# Nanobody variants against a glutamine amidotransferase

The target is a glutamine amidotransferase from Alphaproteobacteria, possibly a single domain of it.

Target sequence: MFTLTISDKPIAITNADEEEARELLMSEDFKEDLKYLESEGAPIWDGFATLNVRPATEEEKAEFEGADFDDEEDEDDDEEDGPYIMFLVDVTDPDEADED

Starting nanobody: EVQLVESGGGVVQPGRSLRLSCAASGFSISSYTMHWVRQAPGKGLEWIGNIGPGGRTDYNPSLKSLVTISRDDSTNTLYLQMNSLRAEDTAIYYCAREVSLYTRSGPPDHRMKSWGKGTLVTVSS

Here is the predicted structure of the unmutated complex.
């Protein structure tokens, strides 16, 4: 598993192998998501901070495996579907969450 | 590097059949959910259907009787078979790779991350 960091802060993890993980996490589409989506009231990425992809730590792997994607068993294809990206920070879509 | 190249489009007469191809490189199509989507002139995108890693297909109910999605893992190629074509099937047809985005506190956000440049199908009498 591989983790994307922004200024050494772990942001997202994927279960892809190394080559595919770098392609997914450093893609232009995912970078646009990082600039649009928010965490703790600010965009996840400011467009300038250093992005890095590294092997996931044991704690990050445990967070990925501890996510209850298959606890409902209503998505029996989840483990047969391709690689996933999971955020390691709380994420808010600014268009959906801003009710106040 | 990921690349998707659609082909097989062109001008066809109404009532005919056509098979579109999507050649993939840089990843194995058997590892991802792959989609076909089309855009008719002046309209938004219309989802046609998908095929998952296990080979399960799902289709837009309004198109299900007219289309079949398949793949050939040995050539890394996705196919769309279209039958009984009509003028309203005139569109640019795209293939796309799905990449799922999950959050810690919300439902998954499925996104189509890699797209081909499309192949034009014109159905004209």
């Amino acid at each position: 598993m591989f983790t994307l960091t922004i200024s050494d802060k772990p942001i997202a993890i994927t279960n892809a192998d190394e080559e595919e993980a770098r392609e997914l996490l450093m893609s232009e589409d995912f970078k646009e998501d990082l600039k649009y989506l928010e965490s703790e009231g600010a965009p996840i990425w400011d467009g300038f901070a250093t992005l890095n992809v590294r092997p996931a730590t044991e704690e990050e792997k445990a967070e990925f495996e501890g996510a209850d994607f298959d606890d409902e068993e209503d998505e029996d294809d989840d483990e047969e579907d391709g690689p996933y990206i999971m955020f390691l920070v709380d994420v808010t879509d600014p268009d959906e969450a801003d009710e106040d | 590097e990921v690349q998707l190249v659609e082909s097989g489009g062109g001008v066809v007469q109404p009532g005919r059949s056509l098979r579109l191809s999507c050649a993939a490189s840089g990843f194995s199509i058997s590892s991802y959910t792959m989609h076909w989507v089309r855009q008719a002139p002046g309209k938004g995108l219309e989802w046609i259907g998908n095929i998952g890693p296990g080979g399960r297909t799902d289709y837009n109910p309004s198109l299900k009787s007219l289309v079949t999605i398949s793949r050939d893992d040995s050539t890394n190629t996705l196919y769309l078979q279209m039958n009984s074509l009509r003028a309203e099937d005139t569109a640019i047809y795209y293939c796309a790779r799905e990449v799922s985005l999950y959050t810690r506190s919300g439902p998954p956000d499925h996104r189509m991350k890699s797209w081909g440049k499309g192949t034009l199908v014109t159905v004209s009498s």

The site combines a hydrophobic target strand (I85, M86, F87), helical residues such as E20, F30 and D33, and loops rich in acidic side chains. Numbering runs sequentially along each chain and follows no antibody scheme. All structures and binding effects here are computed, and only experiments could confirm them.

Each variant is made from, and compared with, the baseline: the best design so far, initially the starting nanobody.

## 1. What do R56L and L101A do?

Predicted affinity falls. In the baseline, R56 in CDR2 forms a salt bridge with target D77, and L101 in CDR3 rests against target F30, I85 and F87. The variant cannot be placed reliably on the target, so the loss of charge or hydrophobic bulk is only a possible explanation.

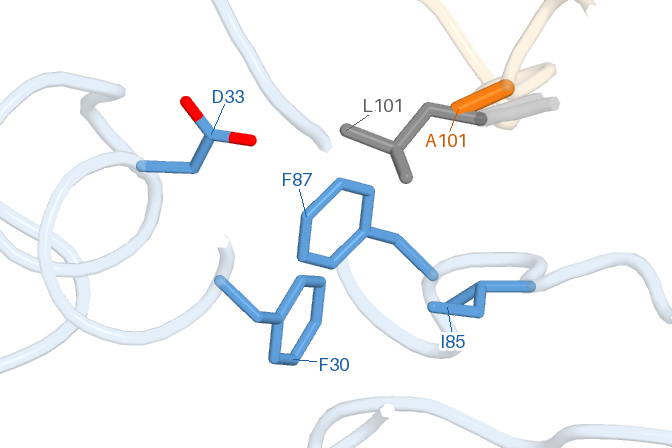
L101A, with the old side chain in gray, the new one in orange, and target F30, D33, I85 and F87 in blue. The close-ups each come from a single predicted structure, whose polar contacts are dashed; the text counts only contacts that most of the models share.

## 2. How do L101Y and R111S fare?

Predicted affinity rises sharply, and this variant becomes the baseline. Y101 keeps leucine's hydrophobic partners and adds a hydrogen bond to target D33. A ring tipped with a hydroxyl plausibly suits this greasy patch with an acidic edge.

Also in CDR3, S111 grazes target D33, whereas arginine had no stable contact. The pose shifts, and binder H110 settles against target Y36 and L37, so the gain may have several sources.

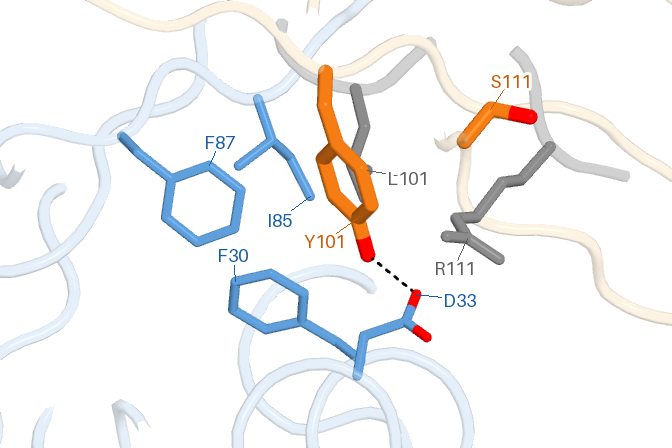
L101Y and R111S beside target F30, D33, I85 and F87.

## 3. What follows from G26K and Y101I?

The pair lowers predicted affinity. Position 26 in CDR1 only skims target E23, before and after. I101 still meets target F30 and F87 but gives up I85 and the hydrogen bond to D33, while binder H110 loses packing against target D33 and Y36. Removing the tyrosine seems the likelier cause.

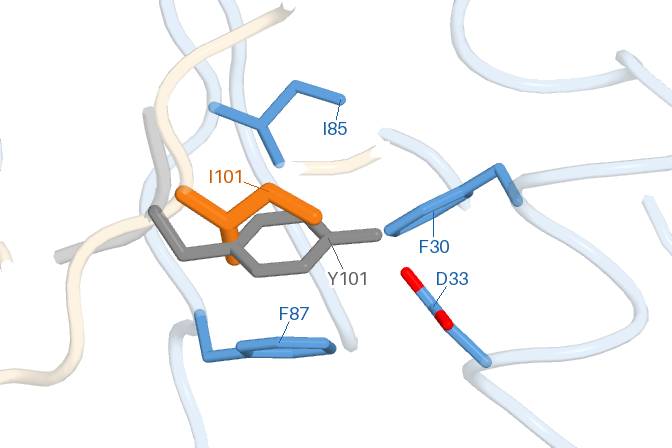
Y101I among target F30, D33, I85 and F87.

## 4. What happens with Y102W and D109W?

Predicted affinity falls steeply. In CDR3, Y102 lies against target Y84 and M86 and forms backbone hydrogen bonds with I85 and F87. W102 preserves all this and reaches target F69. W109 trades an aspartate's like-charge approach to target E96 for packing on V91.

These changes look favorable locally, as does a new salt bridge from binder K113 to target D33. Binder H110 does lose its contacts with target D33 and Y36, but the contacts do not clearly explain so large a fall.

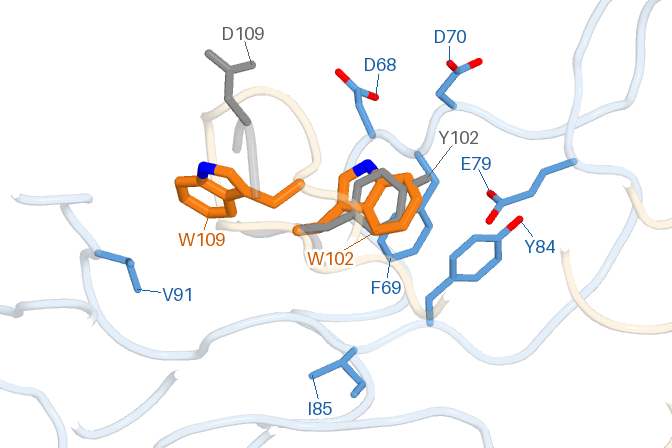
Y102W and D109W with target residues including F69, Y84, I85 and V91.

## 5. Do H110D and S111Y change the prediction?

Yes, predicted affinity falls. H110 in CDR3 hydrogen-bonds to target D33 and leans on Y36 and L37, whereas D110 sits near the like charge of target D93. Y111 loses serine's faint touch on target D33 and finds no lasting partner. Repulsion or poorly accommodated bulk could be responsible, and this variant cannot separate them.

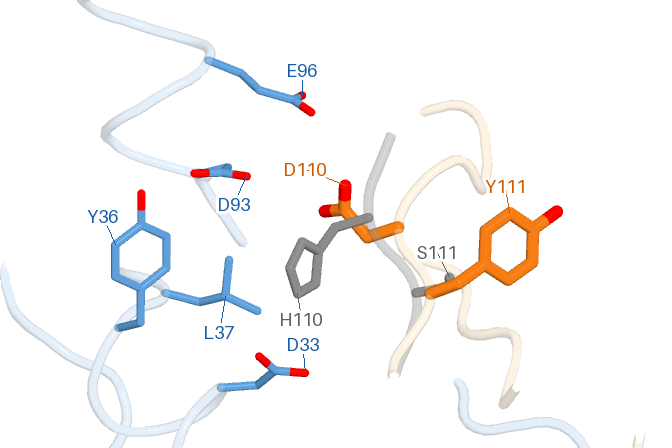
H110D and S111Y near target D33, Y36, L37, D93 and E96.

## 6. What does R104I do alone?

Predicted affinity holds about level, and the mutation is not kept. R104 in CDR3 forms a salt bridge with target E63 and a hydrogen bond to the backbone of L88. Isoleucine simply packs against E63. The polar bonds may bring little net benefit, perhaps because forming them means shedding water.

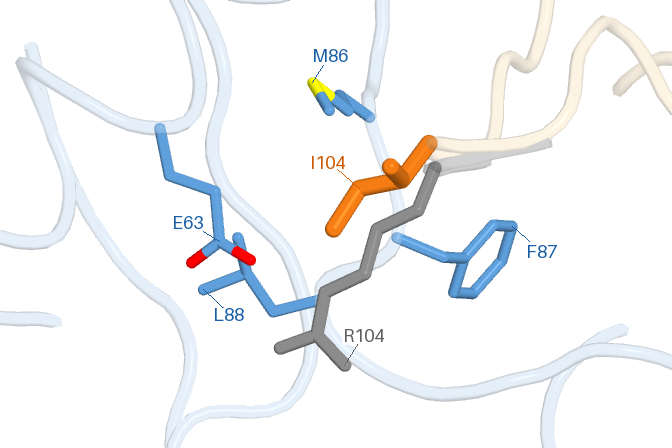
R104I beside target E63, M86, F87 and L88.

## 7. How do D109S and H110S compare?

Predicted affinity is essentially unchanged, so the baseline stays. S109 replaces a like-charge contact with a hydrogen bond to target E96. S110 gives up histidine's contacts with the target helix and only brushes target D93. Either a gain offsets a loss, or neither side chain matters much.

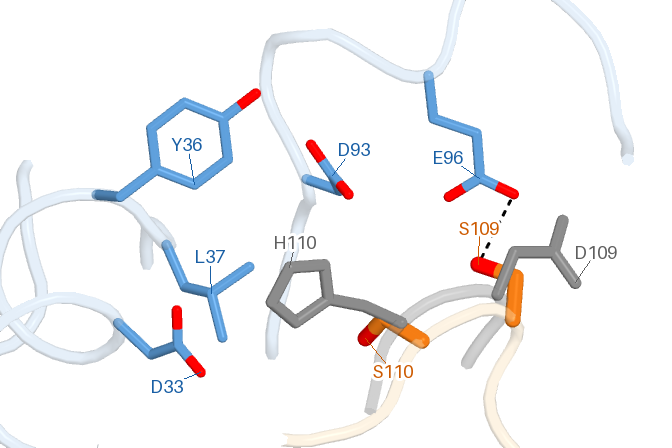
H110S and D109S with target D33, Y36, L37, D93 and E96.

## 8. What comes of Y32G with D109S?

There is a large fall in predicted affinity. Y32 in CDR1 hydrogen-bonds to target E20 and packs against E20 and P83, while glycine scarcely reaches target G82. S109 now bonds to target D93. Since D109S is tolerated in variant 7, suspicion falls on the missing tyrosine.

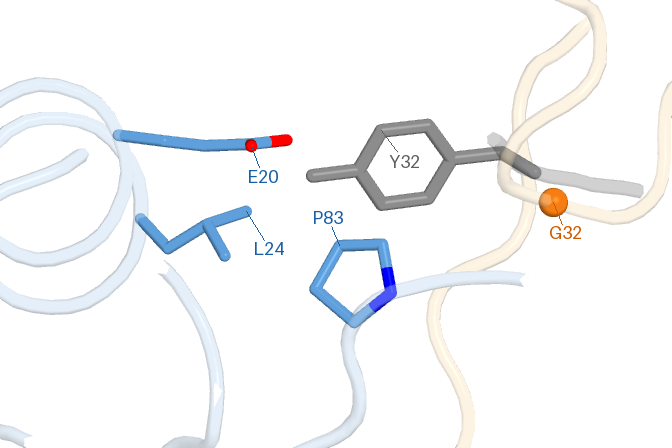
Y32G beside target E20, L24 and P83.

## 9. What is the effect of S100G and S111T?

Predicted affinity hardly moves, and neither mutation is carried forward. Position 100 in CDR3 bonds to target I85 through its backbone, which glycine can also do. T111, like serine, is barely in contact with target D33. The preserved contacts fit the unchanged prediction.

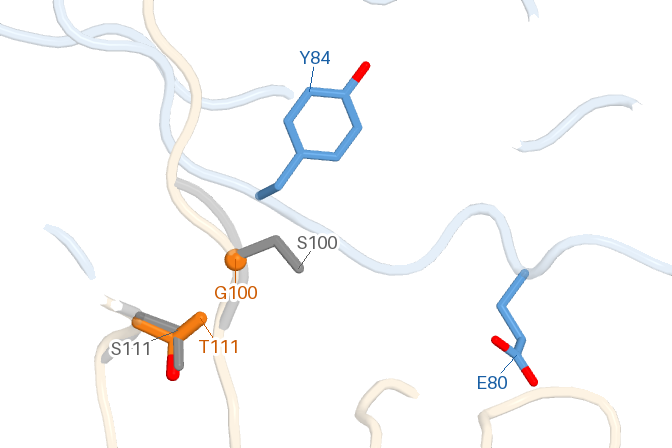
S100G and S111T, shown with target E80 and Y84.

## 10. Where do K113M and S114K lead?

Predicted affinity rises, and both mutations enter the baseline. At the end of CDR3, K114 replaces serine's hydrogen bond to target D29 with a salt bridge and packing. Position 113 only grazes D29 as either residue. The positive charge is probably better placed at 114, though new packing of binder T103 on target F87 and binder M112 on target L24 may contribute.

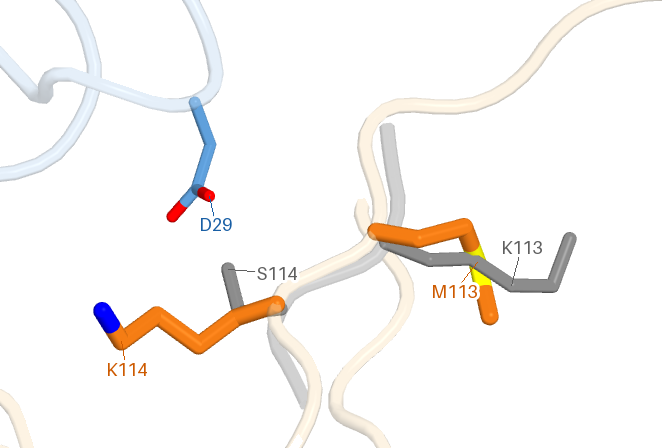
S114K and K113M near target D29.

## 11. How does Y101V fare alone?

Predicted affinity falls. Valine retains contact with target I85 and F87 but reaches neither F30 nor D33. Binder T103 and H110 also lose packing. With only one mutation, this variant isolates a preference for tyrosine over valine, probably reflecting its reach and its hydroxyl.

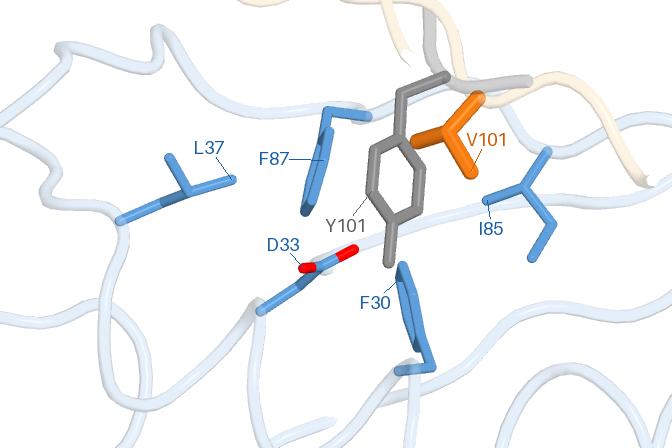
Y101V among target F30, D33, L37, I85 and F87.

## 12. What do Y102F and R104G change?

They send predicted affinity far down. F102 keeps the backbone bond to target I85 but loses the one to F87, along with packing on Y84 and M86. G104 loses the salt bridge to target E63, and binder H110 parts from target D33 and Y36. Isoleucine is tolerated at 104, so lost charge alone is an unlikely cause. Glycine's flexibility, the missing hydroxyl at 102, or both may unsettle the loop.

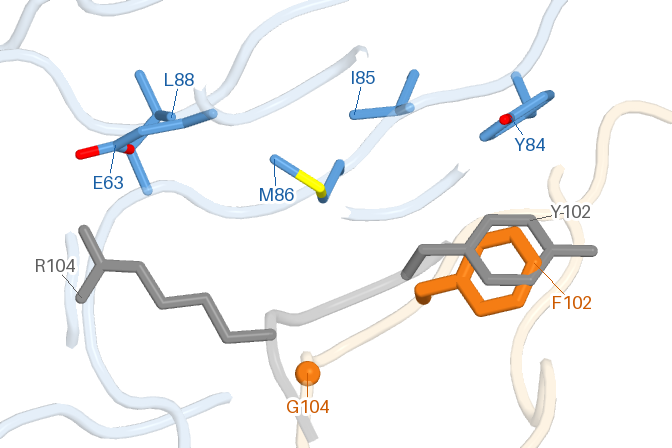
Y102F and R104G with target E63, Y84, I85, M86 and L88.

## 13. What results from G52H and Y101I?

Predicted affinity falls a long way. H52 in CDR2 lightly touches target E80, where glycine had no regular partner. I101 again loses target D33 and I85, and the pose shifts. The fall exceeds that in variant 3, which could reflect H52 or the different baseline.

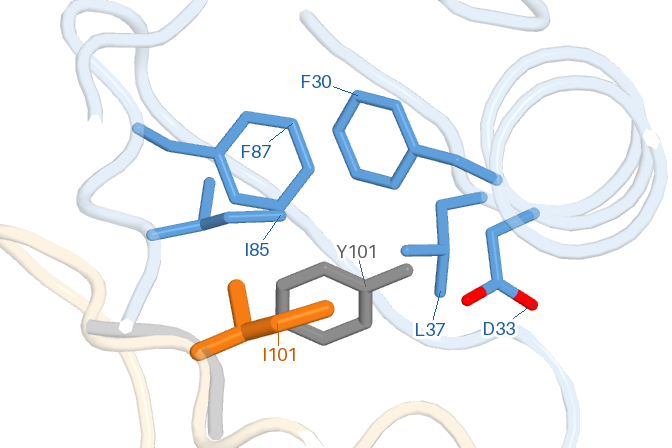
Y101I beside target F30, D33, L37, I85 and F87.

## 14. What does P108L do?

Predicted affinity rises, making this the baseline. P108 in CDR3 has no consistent target contact, but leucine packs against target F87 and V91. Covering this hydrophobic surface apparently outweighs the loss of binder T103's contact with F87. Releasing proline's backbone constraint may also help.

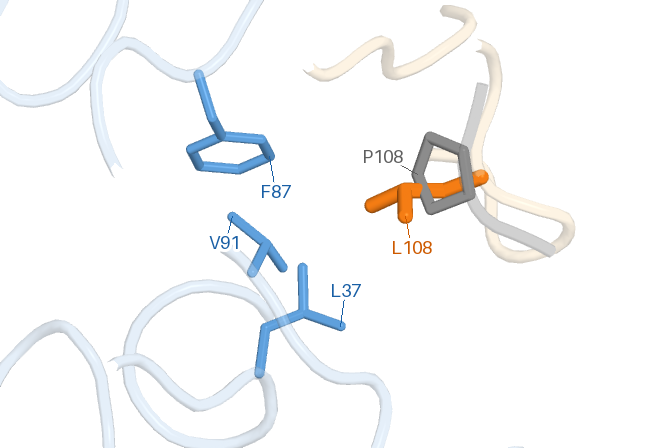
P108L near target L37, F87 and V91.

## 15. How do S31M and Y32G perform?

The fall in predicted affinity is large. In CDR1, M31 turns serine's marginal contacts into packing on target E80, D81 and G82, with a backbone bond to G82. G32, however, loses tyrosine's hold on target E20, L24 and P83, and contacts rearrange elsewhere. Together with variant 8, this suggests that the tyrosine is hard to spare.

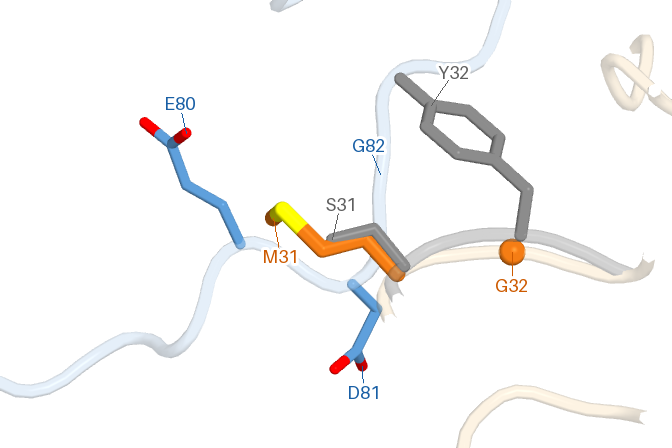
S31M and Y32G with target E80, D81 and G82, the old binder overlaid on the new pose.

## 16. What about D109H and M113N?

Predicted affinity falls. H109 replaces aspartate's like-charge approach to target E96 with a hydrogen bond and packing. N113, like methionine, only skims target D29. The contacts do not explain this result, and they show that an added hydrogen bond is no guarantee of improvement.

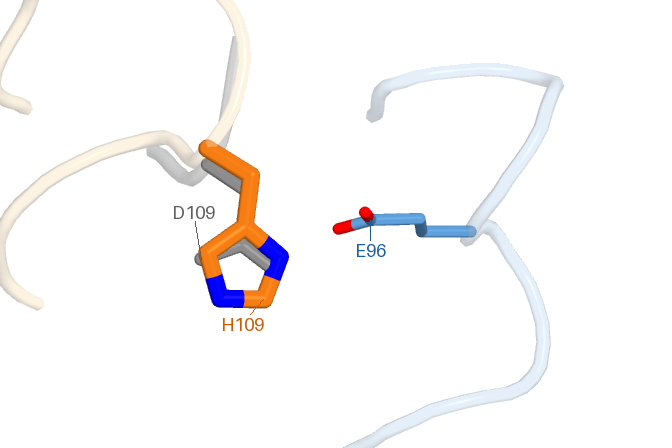
D109H beside target E96.

## 17. What happens with G52Y and H110D?

Predicted affinity stays about the same, and the baseline stands. Y52 makes a glancing contact with target E80 that glycine lacks. D110 again exchanges histidine's contacts with target D33, Y36 and L37 for a place near D93. Unless Y52 compensates, H110 matters less than its contacts suggest, and the fall in variant 5 cannot simply be assigned to H110D.

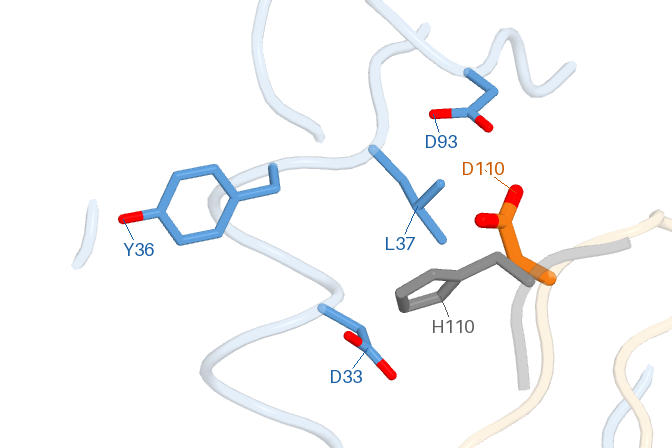
H110D with target D33, Y36, L37 and D93.

## 18. How does R104K compare?

Predicted affinity is little changed, and arginine stays. In this baseline, R104 forms salt bridges with target E63 and D90 and bonds to the backbone of L88. Lysine merely brushes target E63, A67 and F87. As in variant 6, arginine's polar contacts appear dispensable.

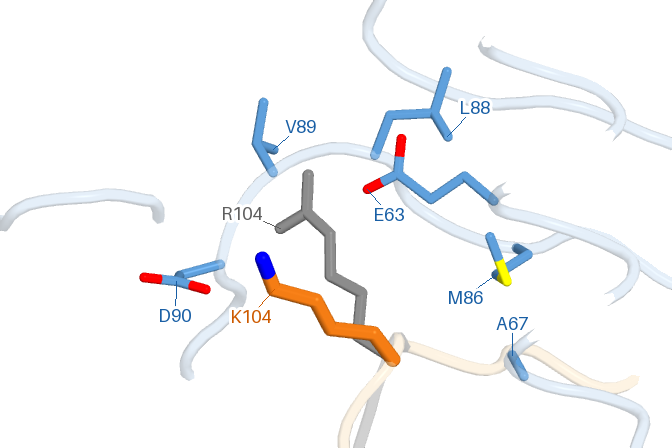
R104K among target E63, A67, M86, L88, V89 and D90.

## What does this target want from a binder?

The best design is variant 14, carrying L101Y, P108L, R111S, K113M and S114K. Its predicted affinity is far above that of the start, and its interface is modelled with confidence.

Final sequence: EVQLVESGGGVVQPGRSLRLSCAASGFSISSYTMHWVRQAPGKGLEWIGNIGPGGRTDYNPSLKSLVTISRDDSTNTLYLQMNSLRAEDTAIYYCAREVSYYTRSGPLDHSMMKWGKGTLVTVSS

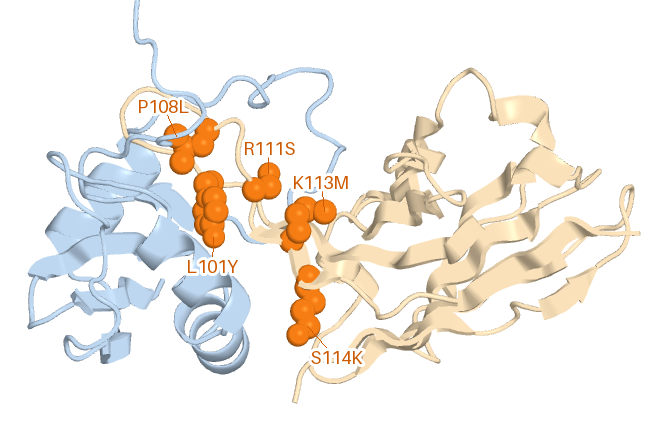
The whole final complex, with the target in pale blue, the binder in pale orange and side chains that differ from the start as orange spheres.

The predictions favor a CDR3 that pairs with the target strand at I85 and F87 through the backbone of binder positions 100 and 102. Around that pairing, they favor tyrosine at 101 to span the hydrophobic patch and reach target D33, and leucine at 108 to cover target F87 and V91. Paired mutations give less direct support for tyrosine at binder positions 32 and 102, and for K114 with M113 near target D29.

Binder position 104 accepts arginine, lysine or isoleucine, and position 110 tolerates substitution in some combinations. The predictions argue against smaller aliphatic residues at 101. Glycine at 32, and replacing Y102 alongside other CDR3 mutations, are also best avoided, since every such variant shows a large fall in predicted affinity.